# Side-chain changes at a nanobody interface with bacterial acyl carrier protein

The starting design was a 124-residue nanobody (VHH) set against a mostly helical face of bacterial acyl carrier protein.

Target sequence: MTKEKFLEHLEDALQLDYKLSIDANLEDIEEYDSLGLISVIALYNHLFNVNIPGKILRECKNINDLIALIPSEHLES

Starting design: QVQLVESGGGLVQPGGSLRLSCAASGFTFDKHIMNWVRQPPGKGLEWVSGISKSGKRTVYADSVEGRFTIIRDNDKKMVYLQMTSLKTEDTAVYYCAKDIIYDSLGNILIADHEGQGTQVTVSS

Predicted starting complex, target first:
Amino acid sequence: MTKEKFLEHLEDALQLDYKLSIDANLEDIEEYDSLGLISVIALYNHLFNVNIPGKILRECKNINDLIALIPSEHLES
Amino acid sequence: QVQLVESGGGLVQPGGSLRLSCAASGFTFDKHIMNWVRQPPGKGLEWVSGISKSGKRTVYADSVEGRFTIIRDNDKKMVYLQMTSLKTEDTAVYYCAKDIIYDSLGNILIADHEGQGTQVTVSS
């Protein structure tokens, strides 16, 4: 999975009506709230078969922090 | 004081439908995410669905997705759960809950439900 494709999945999981920049800060995304975290946890489970704790997701600051949580065997350049 | 009053439960056959209601008071309703949770007989609480402050975003547990619809009315301070295609495993006391809380392991922890709940029984 490419970084660009991951962003598309993230946009869908958060139900965004706009495109995310790879440089986006999570604090600027209103939908990245406690409800959105449920959707993101489900996304990682569905795409990568991993269970990321909500605490770890709350500590993320930007899109690259989320990409860093993707198992390396699933990430393409 | 936060008050949440659930209603609309009842006895229904498998495949049936019910609409649950939750009347909220004692807090700024439109500034909080709202949820439905349920407690099956002899089991702990299970999160069912959540809805964003504005009502634009909804999230469902896998077991109910496609069958249940959560709706809110911020003017009336109401949350609803429209349930269709009900199954025997949906039998539970249903509660609405304010906000979503996570434990230290990151699991969803709905710390407090304030109401007495409403019983849904799905049985032939």
């Amino acid at each position: 999975m490419t970084k660009e494709k991951f962003l598309e999945h993230l946009e869908d999981a958060l139900q965004l009506d706009y495109k995310l920049s790879i440089d986006a800060n999570l604090e600027d995304i209103e939908e990245y709230d406690s409800l959105g975290l449920i959707s993101v946890i489900a996304l990682y489970n569905h795409l990568f078969n991993v269970n990321i704790p909500g605490k770890i997701l709350r500590e993320c600051k930007n899109i690259n922090d989320l990409i860093a949580l993707i198992p390396s065997e699933h990430l393409e350049s | 004081q936060v008050q949440l009053v659930e209603s609309g439960g009842g006895l229904v056959q498998p495949g049936g439908s019910l609409r649950l209601s939750c009347a909220a008071s004692g807090f700024t309703f439109d500034k909080h995410i709202m949820n439905w949770v349920r407690q099956p007989p002899g089991k702990g609480l299970e999160w069912v669905s959540g809805i964003s402050k504005s009502g634009k975003r909804t999230v469902y547990a896998d077991s109910v997705e496609g069958r249940f619809t959560i709706i809110r009315d911020n003017d009336k301070k109401m949350v609803y759960l429209q349930m269709t295609s009900l199954k025997t495993e949906d039998t539970a006391v249903y509660y609405c809950a304010k906000d979503i809380i996570y434990d230290s392991l990151g699991n969803i922890l709905i710390a407090d439900h304030e109401g007495q709940g409403t019983q849904v029984t799905v049985s032939s």

All structures and binding outcomes described here were computed predictions, and none was measured experimentally. Residues are numbered sequentially along each chain, without an antibody numbering scheme.

Binder I33, V59 and I100 lay against target L35, while binder W47, I100 and I108 met target I38. Binder R57 formed a salt bridge with target D33 and touched Q15 and E31, and the backbone of binder T58 hydrogen-bonded to Q15. In the binder's third loop (CDR3), Y102 rested on target S34, L37 and R58 and hydrogen-bonded to the S34 backbone, while G106 paired backbones with target G54.

Each variant was made from the best design so far, called the parent sequence. Changed positions always belong to the binder.

## CDR3 and the face over target L35 and I38

For G50→Q + V59→K + I108→F, the predicted effect on binding was strongly unfavorable. The parent residues had bordered target L35 and I38, but the variant could not be placed reliably. Polar groups and added bulk may have suited this hydrophobic patch poorly.

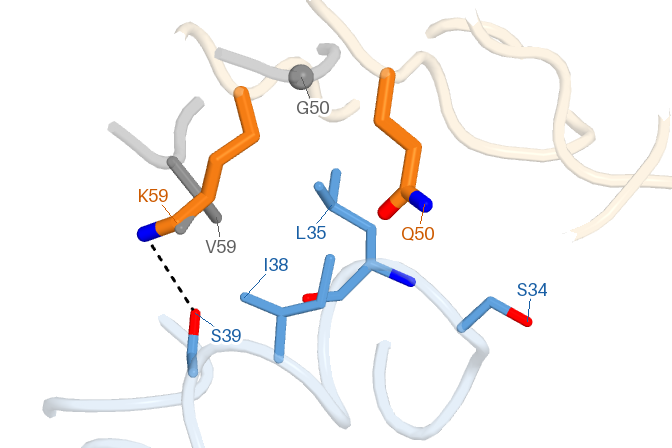
V59→K and G50→Q near target S34, L35, I38 and S39, with old side chains gray, new ones orange and target residues blue. These views use one predicted model apiece and draw its polar contacts as dashes; some don't hold up in repeat predictions, and the text doesn't count them.

The Y102→V + L105→Y + I108→P variant, modelled with the target, was seemingly a weaker binder. Binder V102 exchanged the tyrosine's contacts for a backbone hydrogen bond to target R58, and Y105 found no stable partner. P108 still met target I38, although proline may have constrained the loop.

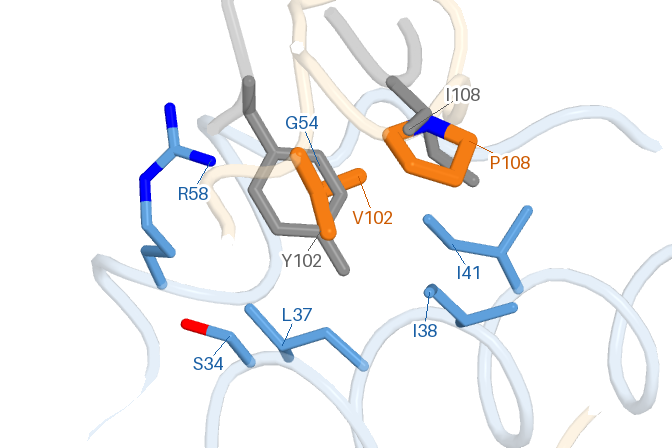
Y102→V and I108→P beside target S34, L37, I38 and R58.

The Y102→V + L105→Y + G106→E variant was predicted to bind better and became the parent sequence. Binder V102 lay against target S34, L37 and I38 and made a backbone hydrogen bond to R58. Where L105 had grazed target P53, Y105 covered target I41, A42 and N45. E106 had no lasting contact, and binder D103 took over the backbone pairing with target G54. Binder R57 gained a hydrogen bond to the target E31 backbone, while I100 loosened from target S34 and L35. The contrast with the preceding variant could reflect gaining E106, keeping I108, or both.

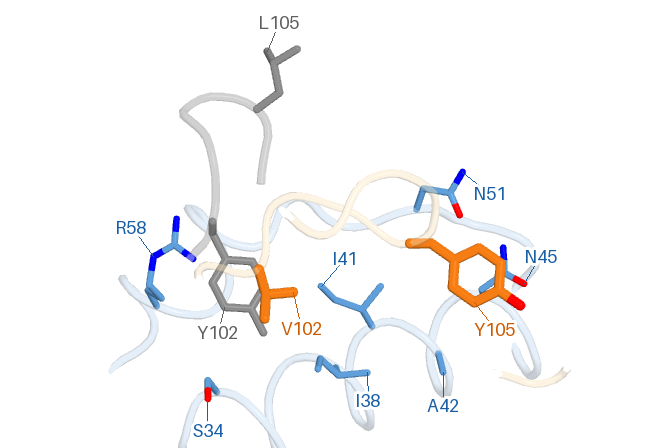
Y102→V and L105→Y with target S34, I38, I41, A42, N45 and R58.

Relative to the parent sequence, R57→H + D103→N + I108→W sharply reduced predicted binding. No dependable pose emerged. The replaced residues had engaged target D33, G54 and I38, respectively, so three separate contacts were at risk together.

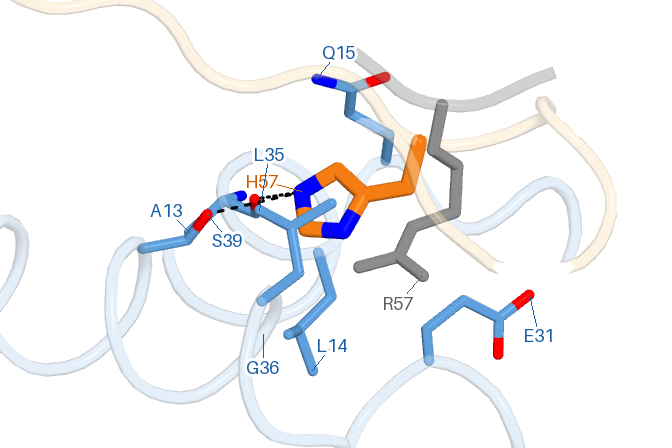
R57→H near target Q15, E31 and L35.

With I100→V + I110→S, the modelled association seemed to improve, and both changes were kept. V100 only brushed target S34, and position 110 had no persistent contact before or after. The effect was probably indirect: binder D103 gained hydrogen bonds to the target G54 and K55 backbones and a salt bridge with target R58, although binder Y105 loosened from target I41 and A42.

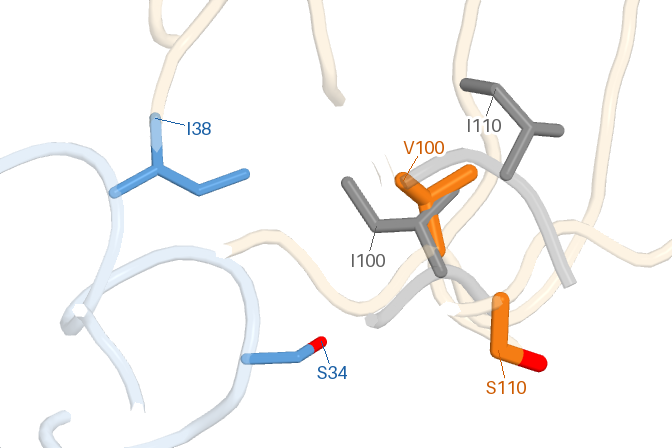
I100→V and I110→S with target S34 and I38.

## The second loop (CDR2) and the interface rim

For K53→P, the predicted effect was favorable, and the change was carried forward. Neither residue held a target contact, so contacts did not explain the gain. Proline may have steadied CDR2.

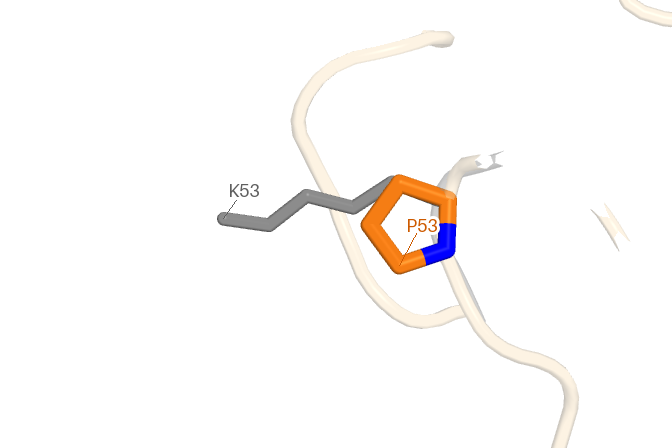
K53→P, with no target residue close enough to draw.

The R57→K variant appeared a much weaker binder in the modelled complex. Lysine still touched target Q15 and E31 and bonded to the Q15 backbone, but lost the D33 salt bridge, the E31 backbone bond and the L35 contact. Positive charge alone seemed insufficient, plausibly because arginine's broad guanidinium group can engage several acceptors at once.

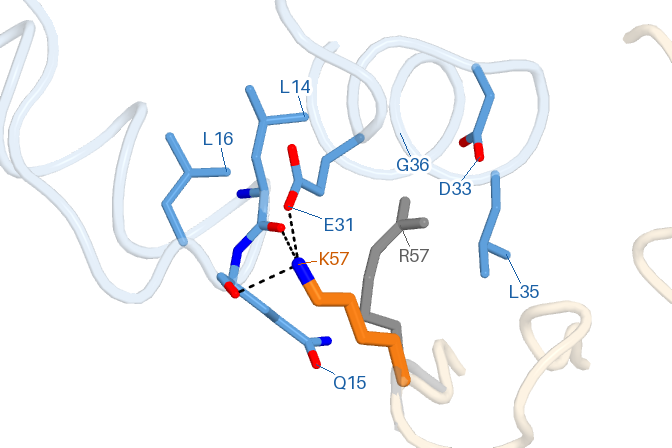
R57→K among target Q15, E31, D33 and L35.

The D30→S + I101→S + Y105→D variant was predicted to bind far worse. Light contacts of I101 with target R58 and of Y105 with target I38 and A42 disappeared. So did the D103 hydrogen bonds to the target G54 and K55 backbones, and one that the parent made from binder D62 to target H46. Aspartate may have been a poor match for the nonpolar surface, but its effect was not isolated.

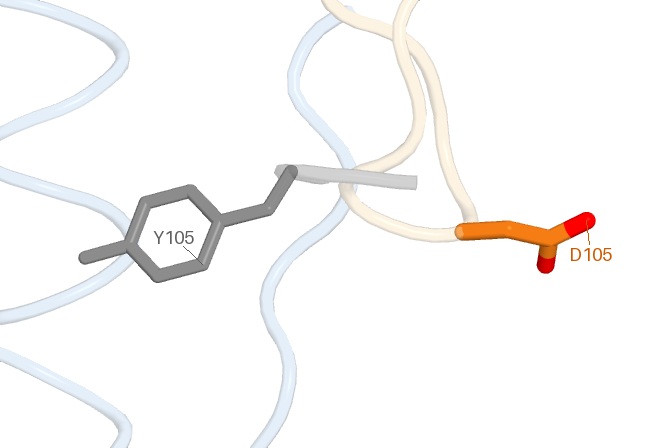
Y105→D, with the old binder superposed on the new pose and no target residue near enough to draw.

Relative to the parent sequence, computed binding deteriorated greatly with G50→L + I51→Y + L109→Q. G50 and I51 had skimmed target L35, and L109 had skimmed target R58. The variant had no reliable pose, possibly because larger side chains crowded L35.

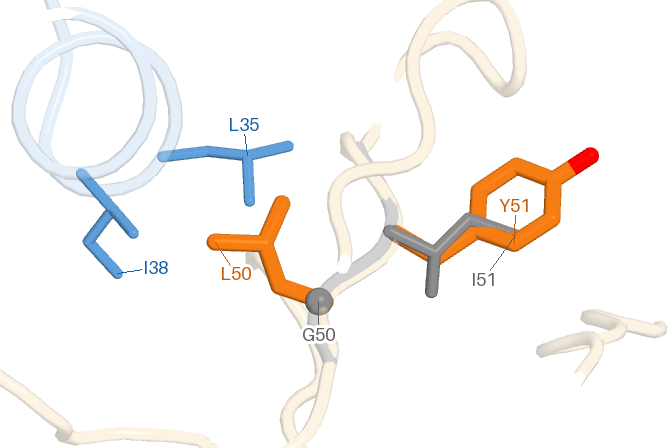
G50→L and I51→Y, superposed on the earlier pose, beside target L35 and I38.

With R57→L + V59→F + Y105→R, the predicted association deteriorated severely, leaving the pose uncertain. Leucine could not reproduce arginine's polar bonds to target E31 and D33. The other changes added bulk near target L35 and charge near target I38 and A42.

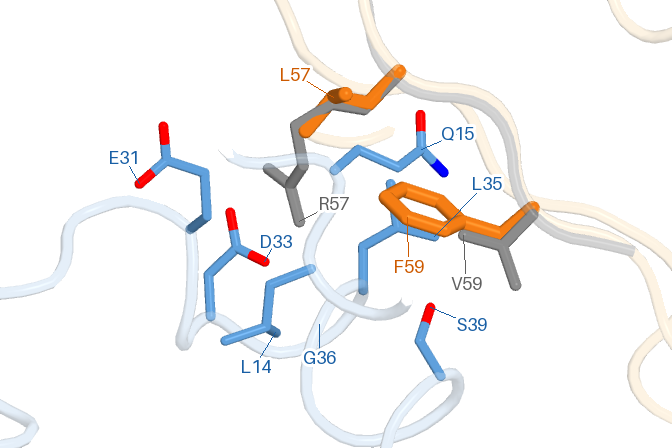
R57→L and V59→F, overlaid on the earlier pose, near target Q15, E31, D33 and L35.

For T58→R, the predicted effect was neutral, and threonine was retained. Both residues hydrogen-bonded to target Q15 through their backbone, which probably made the side chain unimportant.

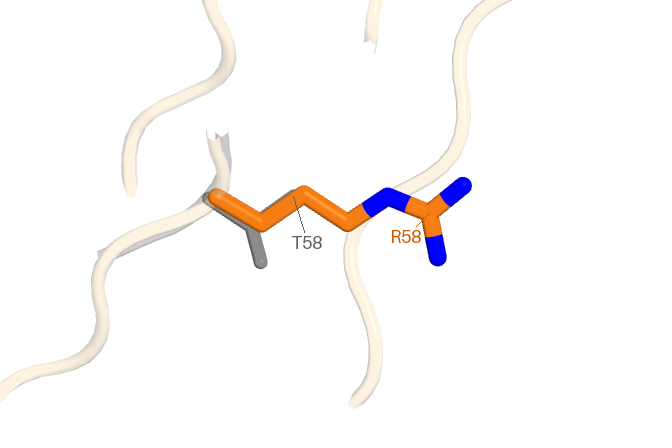
T58→R, with no target residue within drawing range.

The R57→S variant was modelled as a far weaker binder, with no trustworthy placement. Serine is uncharged and was presumably too short to reach target E31 and D33. Like the lysine change, this pointed to a specific need for arginine.

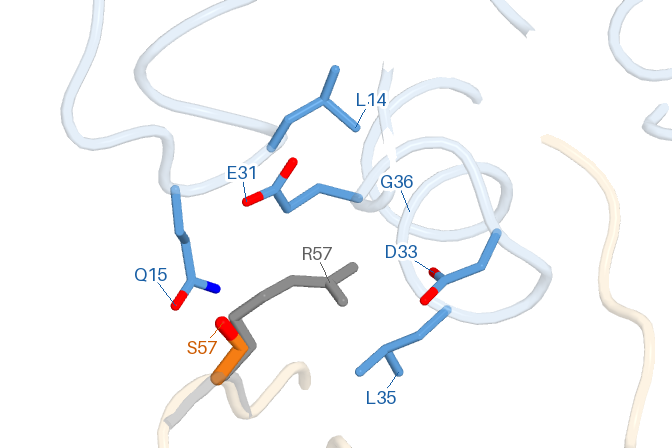
R57→S, overlaid on the earlier pose, with target Q15, E31, D33 and L35.

The S52→P + Y105→F variant was predicted to bind worse. P52 pressed more closely on target L35, and F105 on target A42. However, binder R57 lost its L35 contact and binder D103 its salt bridge with target R58, which may have outweighed the closer packing.

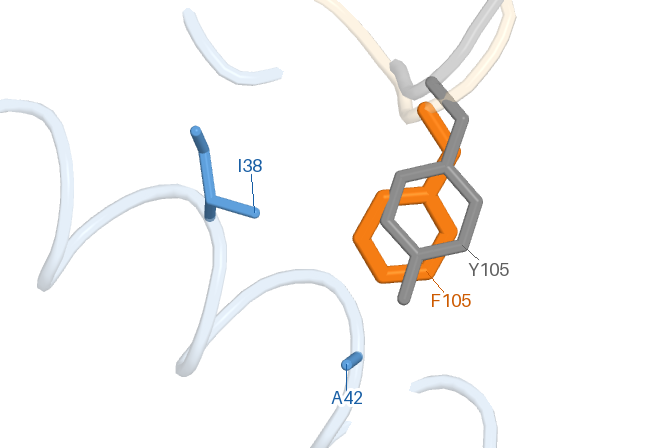
Y105→F beside target I38 and A42.

## CDR3 and CDR2 across the target helices

Relative to the parent sequence, I101→G + I108→V + L109→I reduced predicted binding. None of the new residues held a contact, whereas I101 and L109 had grazed target R58. Binder Y105 gained contact with target I41, but V102 lost its hydrogen bond to target R58, and D103 lost bonds to target G54 and K55. The replaced residues may have supported the loop's shape.

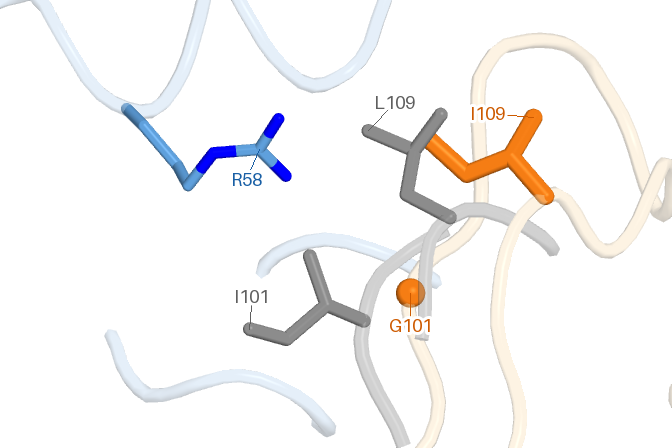
I101→G and L109→I near target R58.

With R57→Y + V102→I, the computed association seemed much weaker, and no pose was well defined. Tyrosine could not supply the salt bridge to target D33. Any separate effect of isoleucine beside target I38 remained unresolved.

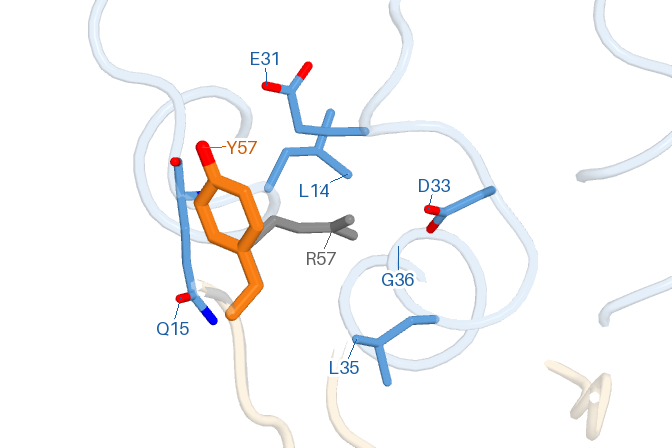
R57→Y, superposed on the earlier pose, near target Q15, E31, D33 and L35.

For E106→G, the predicted effect was strongly unfavorable. Neither residue steadily touched the target, yet restoring glycine removed the hydrogen bonds from binder V102 to target R58 and from binder D62 to target H46, along with the R57 contact to target Q15. New contacts of binder I33 with target S34 and binder S104 with target N51 did not compensate. Glycine's flexibility may have let CDR3 settle differently.

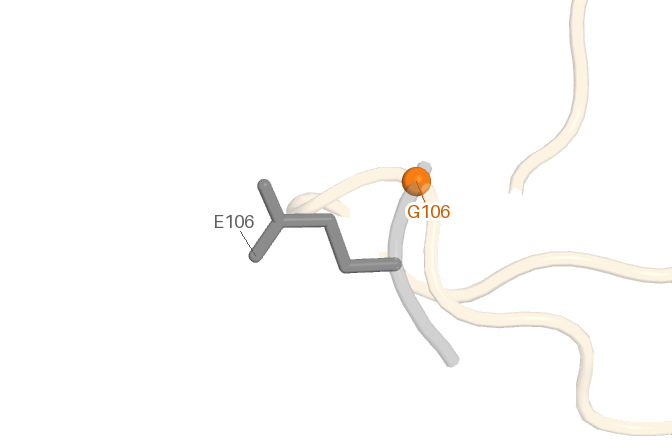
E106→G, with no target residue close enough to show.

The S52→V + K56→N + R57→H variant was, in the prediction, a much weaker binder and lacked a credible pose. S52 and K56 had only brushed target L35 and Q15, respectively. Losing arginine's bonds could have sufficed, although the other changes may have contributed.

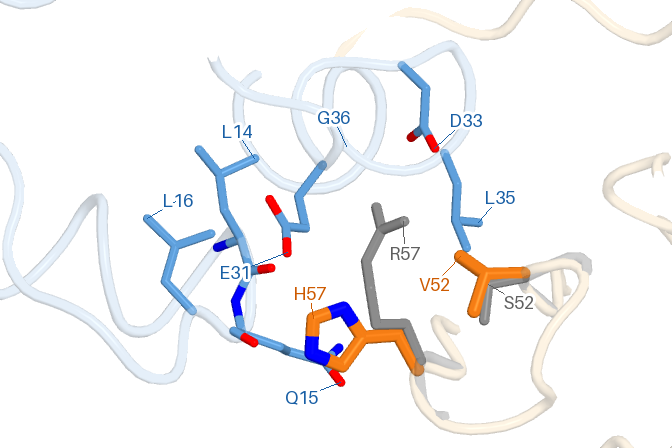
R57→H and S52→V, overlaid on the earlier pose, with target Q15, E31, D33 and L35.

The G50→N + I51→F + Y105→F variant was predicted to bind far worse. As with the earlier replacements of G50, no reliable complex emerged. Crowding near target L35 was again plausible, but G50 was never changed alone.

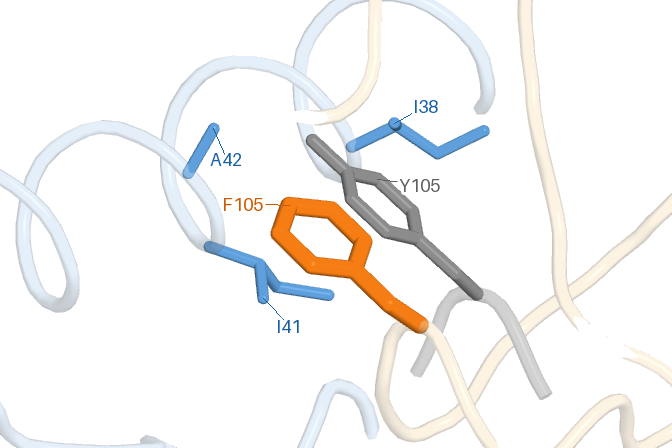
Y105→F with target I38, I41 and A42.

Relative to the parent sequence, predicted binding fell steeply with V102→I + D103→T + Y105→V. I102 touched target I38 and I41 but lost the backbone bond to R58. T103 kept none of aspartate's bonds to target G54, K55 and R58, and V105 had no stable contact. Binder D62 also lost its bond to target H46, while binder I33 gained contact with target S34. Added packing apparently could not replace the polar network.

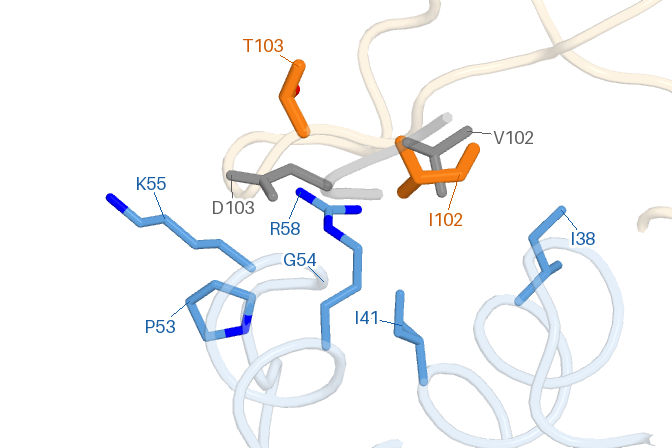
V102→I and D103→T near target I38, I41, G54, K55 and R58.

## The final interface

The best design carried K53→P + I100→V + Y102→V + L105→Y + G106→E + I110→S. It was predicted to bind far better than the starting design, with a confidently modelled interface.

Final design: QVQLVESGGGLVQPGGSLRLSCAASGFTFDKHIMNWVRQPPGKGLEWVSGISPSGKRTVYADSVEGRFTIIRDNDKKMVYLQMTSLKTEDTAVYYCAKDVIVDSYENILSADHEGQGTQVTVSS

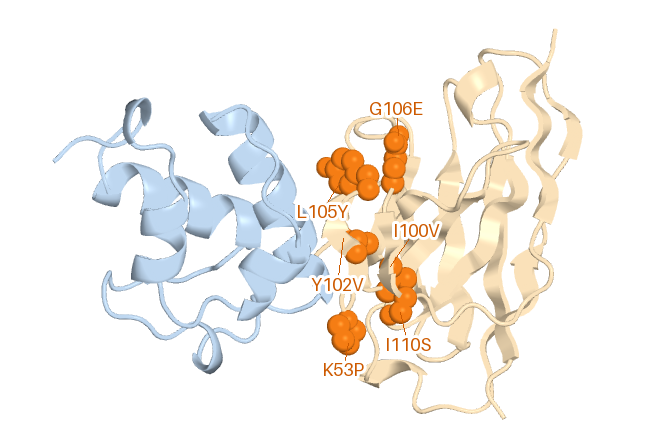
The final complex, with the target pale blue, the binder pale orange and side chains that differ from the start as orange spheres.

The predictions favored a hydrophobic center between two polar anchors. Binder I33 and V59 covered target L35, and binder W47 and V102 covered target I38. One anchor was arginine at binder position 57, engaging target D33 and the E31 backbone, where even lysine fared poorly. The other was aspartate at binder position 103, engaging target R58 and the G54 and K55 backbones, although it was never changed alone. The binder T58 backbone and D62 added bonds to target Q15 and H46, respectively.

Away from direct contact, the predictions favored proline over lysine at binder position 53, glutamate over glycine at 106, and V100 with S110 as a pair. They disfavored replacing R57 and, on evidence from combined changes only, enlarging G50, putting charge at 59 or 105, or trading the polar bonds of CDR3 for extra packing.